A binder for this site on the L,D-TPase catalytic domain-containing protein from an Acidobacteriota bacterium had to accommodate mixed chemistry: exposed aliphatic and aromatic side chains lying among basic residues, glutamines and backbone hydrogen-bonding groups. All structures and binding outcomes described here were computed, not measured.

Target sequence: MVMTRYERRQLKWIKVSEPIPVVVGRTGMAWDPGLRREHADRYPGPIKHEGDGRSPAGVFQLKRGTFGFATELPGSRFYMPLTSTIECVDDPDSRYYGRIVDRASVDHMDWKSSEKMSSIPQYRWGVVVNYNMDQPVRGDGSCVFLHEWSGPANGTAGCTAISPHDIEDLVRWVDGEGRAVLVQLPKREYQRFRIHWQLPALD

Starting nanobody (VHH) sequence: EVQLVESGGGLVQPGGSLRLSCAASGGFLGGGEWGWFRQAPGKEREFVAAIHVFLRLTAYADSVKGRFTISADNSKNTAYLQMNSLKPEDTAVYYCAKKRNDNEYDWGQGTLVTVSS

Predicted complex (target, then binder):
């Protein structure tokens, strides 16, 4: 699986990176339920849910920020340094489900599970993927990021991961743009929808 | 082919507002890439704004940022340009464009906007 970056210049796509290797969920990909809900016959295959080991297929805004272990990213608008109290809540029964919270600023913790983000080595550099975050549906999945891999053959629990060098470049590029979009699809589905969704042509 | 019809142009005083519309019909209407361009007398056509509805991406020329807002409704096959705080420099014929595929666009005939005291 590969990632390629494009920039929009007026009505044109300008390729700004070579394809880089990526790894996805260890069980593959699953459709964003919001995208599939009304057109099940157009989107064959599994629908994403919490704990499925699948990366979401669809279109996701990269508008919730970037993060990492550095205490700051100079010139950054959207970078969040990960302290020991930063958690991503993955408990569907919590009112904080799917949110990144600072536990030190929460009056009442109501969740039984979370990702303690500073304790995860692959979160040295990361980008928040806006999956199931605007109006979260309980159990549809949470805590989806772009981050560094543990190895080029090691599938994730549902995030998308790339090499340590490539993730740092991506973080700086996303932070500079502030309005990037992730289009994440199997190749067949990308080609199937490319014209209708007006996506860049692949090489 | 797709036909594009602009409307909403006219004469307005500096500081005023106008809302342009672009209705698309005929042909293959898929996708959600729309653009607005303008051409002042004696000048070349210049980019004003673009929207990719599906990806929720917008772009604006520096000269109009903060004053103009592009939007679109794919269910109505219509794009809009809200123009606020108009200046005499905004006087031009405004054209909408709709991307058909990678390198092909359909263009409207244009609507005149005149900003003058």
């Amino acid at each position: 699986m590969v990632m390629t970056r494009y920039e929009r210049r007026q009505l044109k796509w300008i390729k700004v990176s070579e394809p880089i290797p990526v790894v996805v969920g260890r069980t593959g990909m699953a459709w964003d339920p919001g995208l599939r809900r009304e057109h099940a016959d157009r989107y064959p295959g599994p629908i994403k849910h919490e704990g499925d080991g699948r990366s979401p297929a669809g279109v996701f805004q990269l508008k919730r920020g970037t993060f990492g272990f550095a205490t700051e990213l100079p010139g950054s608008r959207f970078y969040m340094p990960l302290t020991s109290t930063i958690e991503c809540v993955d408990d569907p029964d919590s009112r904080y489900y799917g949110r990144i919270v600072d536990r030190a600023s929460v009056d009442h913790m109501d969740w039984k599970s979370s990702e303690k983000m500073s304790s995860i080595p692959q979160y040295r550099w990361g980008v928040v993927v806006n999956y199931n975050m605007d109006q979260p549906v309980r159990g549809d999945g949470s805590c989806v990021f772009l981050h560094e891999w543990s190895g080029p053959a090691n599938g994730t629990a549902g995030c998308t991961a790339i090499s340590p060098h490539d993730i740092e470049d991506l973080v700086r590029w996303v932070d500079g743009e502030g309005r990037a979009v992730l289009v994440q699809l199997p190749k067949r589905e990308y080609q199937r929808f490319r014209i209708h969704w007006q996506l860049p042509a692949l090489d | 082919e797709v036909q594009l019809v602009e409307s909403g142009g006219g004469l307005v005083q500096p500081g005023g507002s106008l809302r342009l519309s672009c209705a698309a019909s005929g042909g293959f209407l898929g996708g959600g890439e729309w653009g607005w361009f303008r051409q002042a007398p004696g000048k070349e056509r210049e980019f004003v704004a673009a929207i990719h509805v599906f990806l929720r991406l917008t772009a604006y020329a520096d000269s109009v940022k903060g004053r103009f807002t592009i939007s679109a409704d794919n269910s109505k096959n219509t794009a809009y340009l809200q123009m606020n705080s108009l200046k005499p420099e905004d006087t031009a014929v405004y054209y909408c464009a709709k991307k058909r595929n990678d390198n092909e666009y359909d263009w409207g005939q244009g609507t005149l906007v005149t900003v003058s005291s």

Numbering ran sequentially along each chain, not by an antibody scheme. Every substitution was made in the nanobody, on the incumbent (the best design so far).

## Design 1

After Arg56 to Leu and Asp102 to Leu, predicted binding fell sharply. Arg56 in CDR2 had rested against target Gln61, near the like-charged Lys63, while Asp102 in CDR3 had formed a salt bridge with target Arg194. Leucine could not keep that bridge, a plausible cost, although no reliable complex emerged to show it.

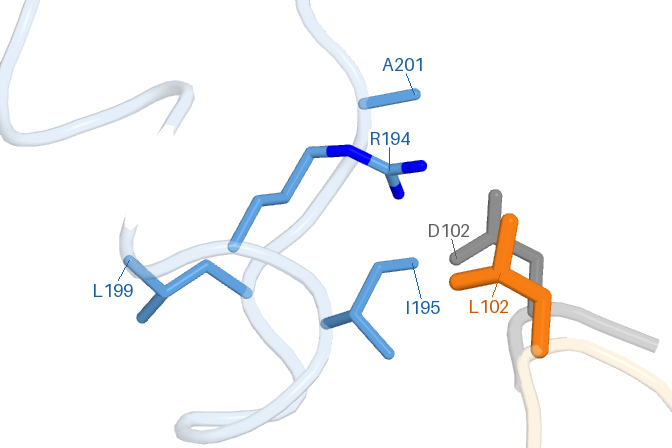
Asp102 to Leu near target Arg194 and Ile195, with the old side chain gray, the new one orange and target residues blue. The close-ups each come from a single predicted structure, whose polar contacts are dashed; a bond that most other predictions lack is treated as absent in the text.

## Design 2

With Gly31 to Ala and Leu57 to Trp, the binder was computed to bind far less favorably than the incumbent. Gly31 in CDR1 had hydrogen-bonded backbone to backbone with target His196, and Leu57 in CDR2 had lain against target Arg8, Trp13 and Val181. The variant could not be placed confidently; an indole may have been too bulky there.

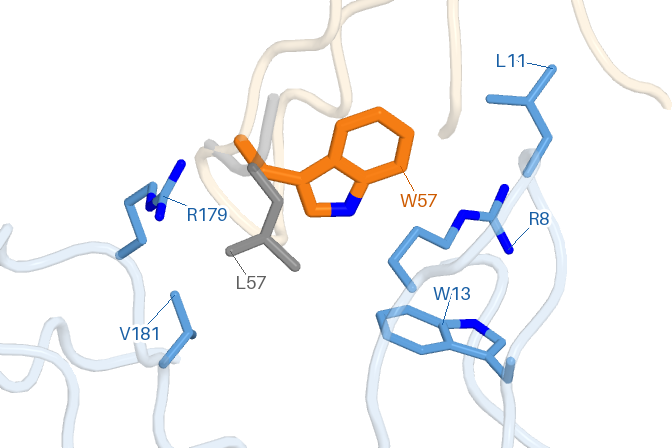
Leu57 to Trp beside target Arg8, Trp13 and Val181.

## Design 3

With Leu55 to Ser, Arg56 to Tyr, Asp102 to Glu and Tyr105 to Arg, the modelled interaction suffered greatly. Leu55 in CDR2 had covered target Trp13, Val59 and Leu199, and Tyr105 in CDR3 had contacted target Leu11. Polar replacements probably suited these hydrophobic partners poorly, but the binding geometry remained unresolved.

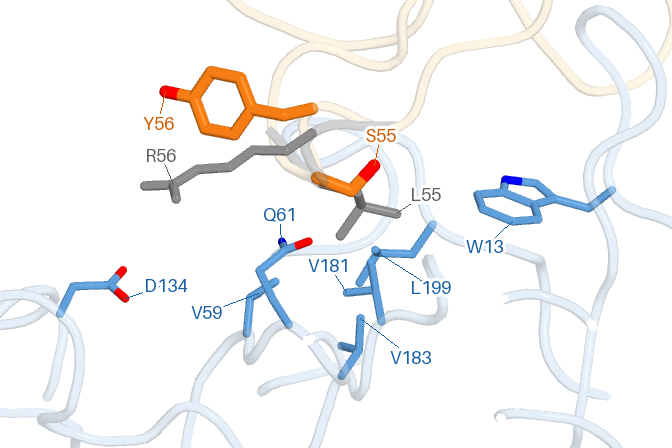
Leu55 to Ser and Arg56 to Tyr, overlaid on the earlier design's pose, near target Trp13, Val59 and Gln61.

## Design 4

For the Leu55 to Gln and Lys99 to Tyr variant, predicted binding strength shrank markedly. Lys99 in CDR3 had hydrogen-bonded to the target's Leu11 backbone and, through its own backbone, to target Gln198. No dependable arrangement was found. Either an amide in the hydrophobic patch or a ring at position 99 could have been responsible.

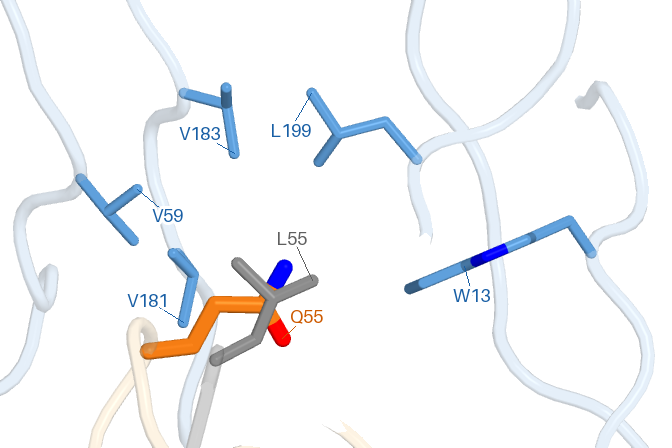
Leu55 to Gln among target Trp13, Val59 and Leu199.

## Design 5

Ala50 to Val and Arg100 to Lys reduced predicted binding. Ala50 in CDR2 had only grazed target Gln10 and Leu11, as Arg100 in CDR3 had target Gln198. Such marginal contacts did not explain why conservative substitutions left the complex uncertain.

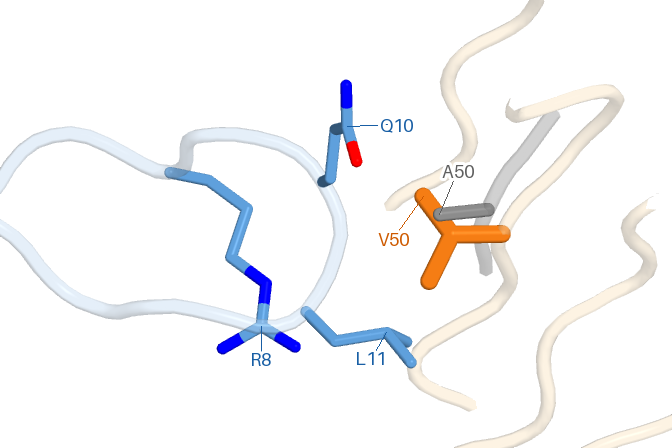
Ala50 to Val near target Arg8, Gln10 and Leu11.

## Design 6

The binder carrying Gly30 to Glu, Gly32 to Met, Phe54 to Ala and Leu57 to Phe compared very unfavorably with the incumbent in computed binding. Both CDR1 glycines had skimmed target Gln198, whereas Phe54 in CDR2 had pressed on target Val59 and Trp197. Losing that ring was a likely cost, though nothing isolated it and no credible complex was obtained.

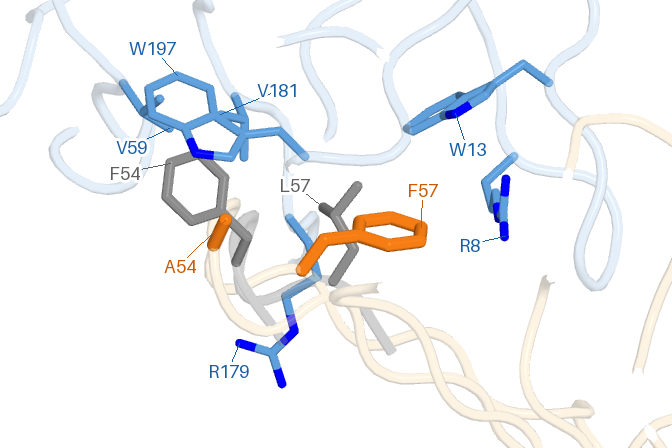
Leu57 to Phe and Phe54 to Ala with target Trp13, Val59, Val181 and Trp197.

## Design 7

With Gly32 to Ser and Glu33 to Met, both in CDR1, the predicted interaction benefited, and this design became the incumbent. Ser32 gained a hydrogen bond from its backbone to target Gln198. Met33 gave up the glutamate's salt bridge with target Arg8 and its packing on Gln198, but kept the backbone bond to Gln198 and lay against Arg8, Leu11 and Trp13. A flexible nonpolar chain may have suited that surface better than a carboxylate, although the substitutions were not tested separately.

Nearby, binder His52 gained contact with target Trp13, while binder Leu57 exchanged its packing on Arg8 and Trp13 for a backbone hydrogen bond to Arg8.

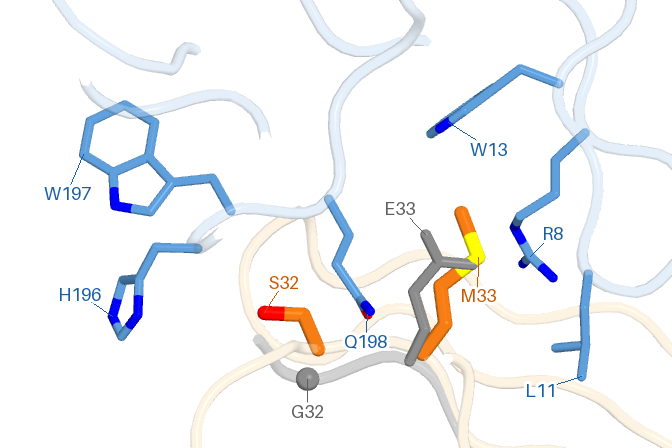
Glu33 to Met and Gly32 to Ser beside target Arg8, Leu11, Trp13 and Gln198.

## Design 8

For the variant with Gly35 to Ala, Ala50 to Glu, Leu57 to Trp and Lys99 to Ile, expected binding strength dropped steeply. Glu50 formed a salt bridge with target Arg8, but Trp57 lost the leucine's contact with target Val181, Ile99 lost the bond to target Leu11, and position 35 made no steady contact. Binder Met33 also left target Leu11 and Trp13. The new charge pair apparently could not offset the disrupted packing.

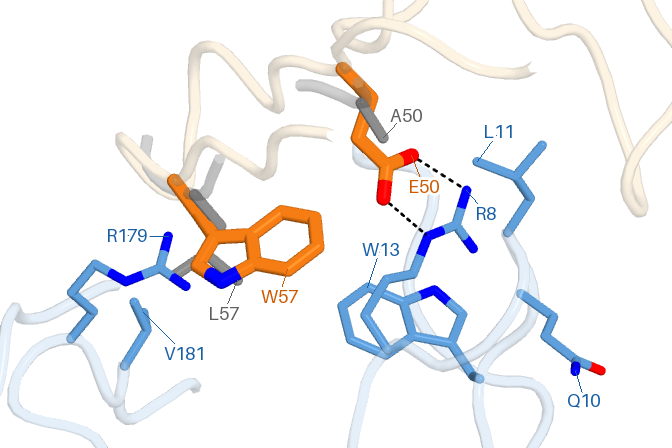
Leu57 to Trp and Ala50 to Glu near target Arg8, Leu11 and Val181.

## Design 9

After Gly30 to Ser, Gly35 to Asp, Leu55 to Phe and Leu57 to Phe, modelled binding was greatly reduced. Leu55 had nestled among target Trp13, Val59, Val181 and Leu199, with Leu57 also on Val181. The variant found no convincing placement, perhaps because rings crowded this patch or because Asp35 brought charge near target Leu11.

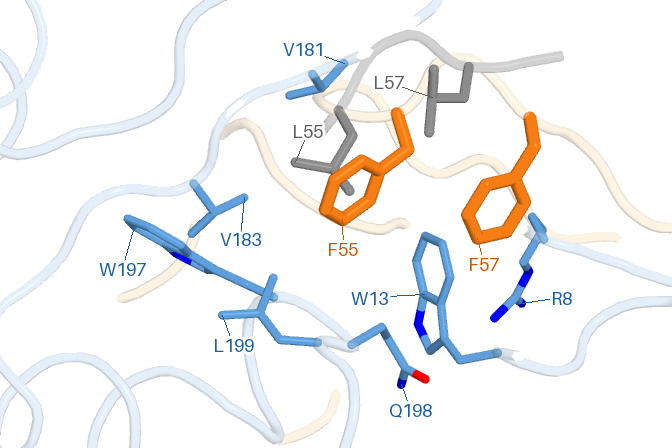
Leu55 to Phe and Leu57 to Phe near target Trp13, Val181 and Leu199.

## Design 10

With Gly31 to Asn and Val53 to Leu, the binder was predicted to bind much less favorably than the incumbent. Asn31 lost the backbone bond to target His196 and only brushed His196, Trp197 and Gln198, although binder Ser32 gained packing on Gln198. Position 53 in CDR2 made no steady contact before or after, so the contacts explained the decline only partly.

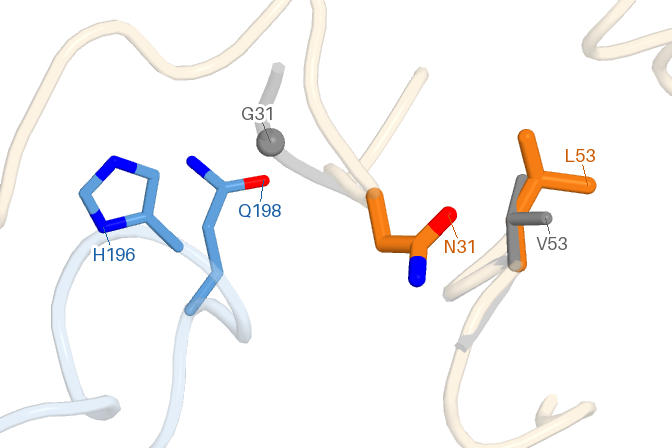
Gly31 to Asn and Val53 to Leu with target His196 and Gln198.

## Design 11

With Trp34 to Met, Ile51 to Leu, Ala59 to Pro and Tyr105 to Ala, the computed interaction suffered severely. Only Tyr105 had made substantial contact, with target Leu11. No trustworthy complex resulted; the shortened side chain or disturbed support for the nanobody's loops could have contributed.

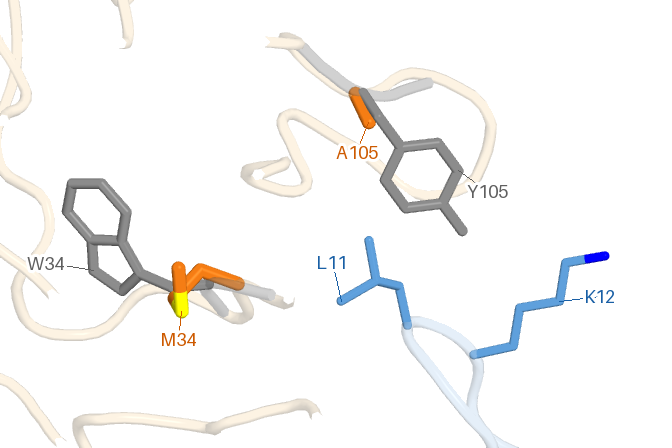
Tyr105 to Ala and Trp34 to Met near target Leu11 and Lys12.

## Design 12

For the Gly31 to Asn and Leu57 to Ile variant, predicted binding strength shrank considerably. The original residues had contacted target His196 and target Arg8 and Val181, respectively, and their replacements could not be located with confidence. Isoleucine branches closer to the backbone than leucine, so shape may have mattered even at equal size.

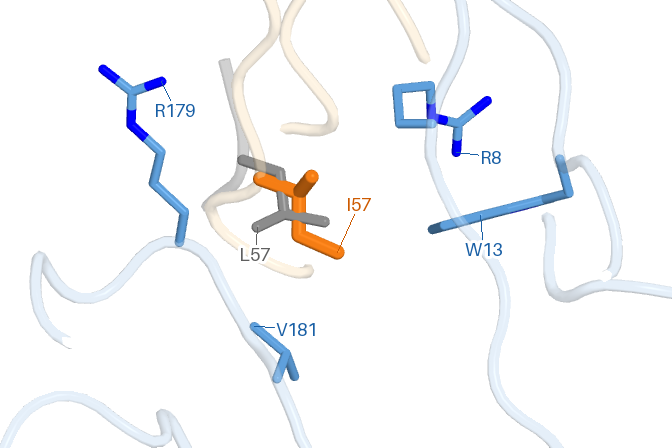
Leu57 to Ile beside target Arg8, Trp13 and Val181.

## Design 13

Gly30 to Ser, Ser32 to Leu, Thr58 to Tyr and Ala59 to Trp lowered predicted binding. Leu32 reached target Trp197 and Trp59 reached target Arg8, while Ser30 and Tyr58 added nothing. However, binder Met33 lost target Trp13, and binder Leu57 lost its bond to Arg8. The added bulk seemed to unsettle existing contacts.

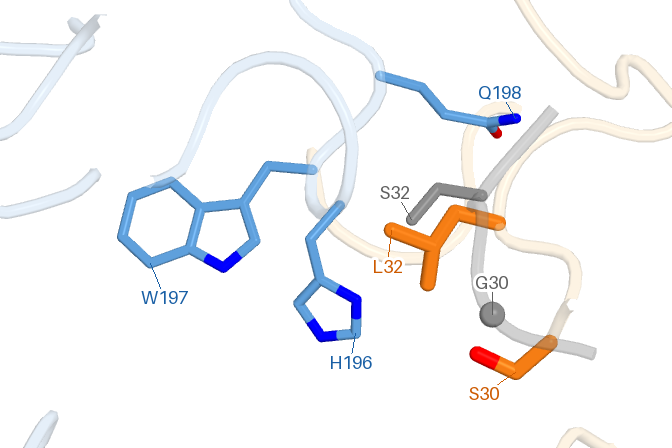
Ser32 to Leu and Gly30 to Ser near target His196, Trp197 and Gln198.

## Design 14

The binder carrying Lys99 to Phe and Asp102 to Leu was computed to bind far less well than the incumbent. Neither new side chain could reproduce the polar links to the target's Leu11 backbone and Arg194. The complex was again ill-defined, leaving bulk and lost polarity as competing explanations.

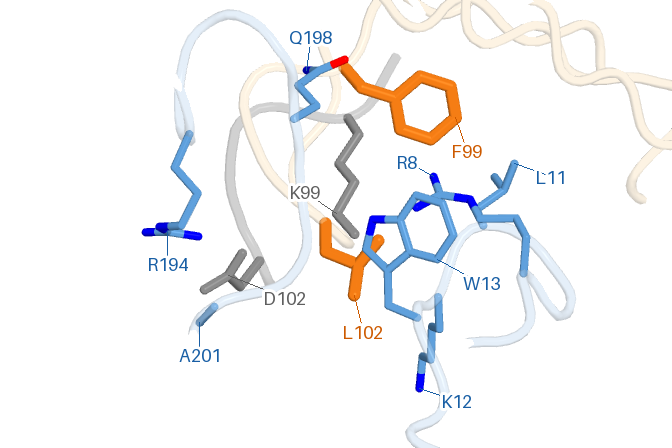
Lys99 to Phe and Asp102 to Leu near target Leu11, Arg194 and Gln198.

## Design 15

With Gly31 to Asn, Lys99 to Ala, Asn103 to Asp and Tyr105 to Val, the modelled interaction benefited, and this design became the incumbent. Asn31 exchanged the His196 bond for a backbone bond to target Gln198. Ala99 kept its own bond to Gln198 but lost that to target Leu11, on which Val105 maintained packing. Asp103 in CDR3 newly contacted target Lys12, a complementary charge.

Binder Leu29 gained packing on target Ile195, and binder Ser32 and Met33 on Gln198. Contacts from binder Met33, Arg56 and Leu57 to target Trp13, Gln61 and Arg8, respectively, lapsed. Since Asn31 had also appeared in designs 10 and 12, its effect seemed to depend on context; no single substitution could be credited.

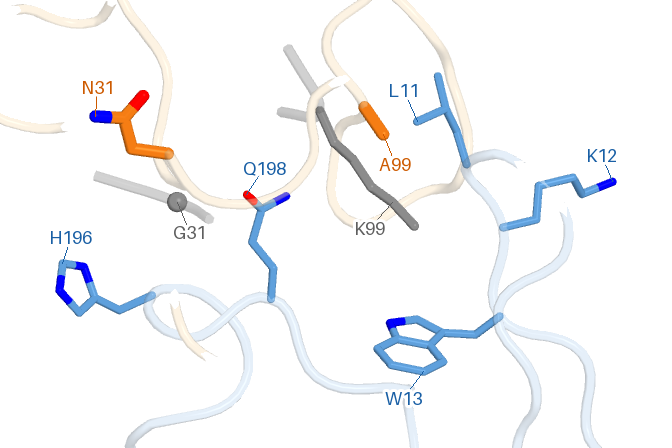
Lys99 to Ala and Gly31 to Asn near target Leu11, His196 and Gln198.

## Preferences of the site

Design 15, which retained Ser32 and Met33 from design 7, was the best overall. Its predicted binding far exceeded that of the starting nanobody, with moderate confidence in the interface.

Final sequence: EVQLVESGGGLVQPGGSLRLSCAASGGFLGNSMWGWFRQAPGKEREFVAAIHVFLRLTAYADSVKGRFTISADNSKNTAYLQMNSLKPEDTAVYYCAKARNDDEVDWGQGTLVTVSS

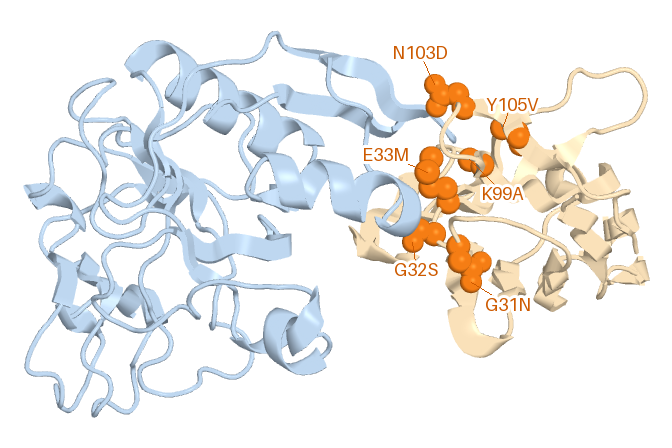
The final complex, with the target pale blue, the binder pale orange and side chains differing from the start as orange spheres.

The predictions favored nonpolar cover for the target's hydrophobic patch: binder Phe54 on Val59 and Trp197, Leu55 on Trp13 and Leu199, and Leu57 on Val181. Target Gln198 served as the polar anchor, bonding to the binder backbone at positions 31, 32, 33 and 99, while binder His52 bonded to the target backbone at Trp197 and Gln198. Also favored, in combination, were serine at 32, methionine at 33 against target Arg8, a small residue at 99, aspartate at 103 near target Lys12, and hydrophobic Phe37 and Val105 on target Leu11.

The predictions disfavored designs that replaced Phe54, Leu55, Leu57 or Asp102, or put a bulky hydrophobic residue at 99, and a salt bridge to target Arg8 was neither necessary nor sufficient for a better prediction. Because substitutions always came in groups, these preferences remained inferences.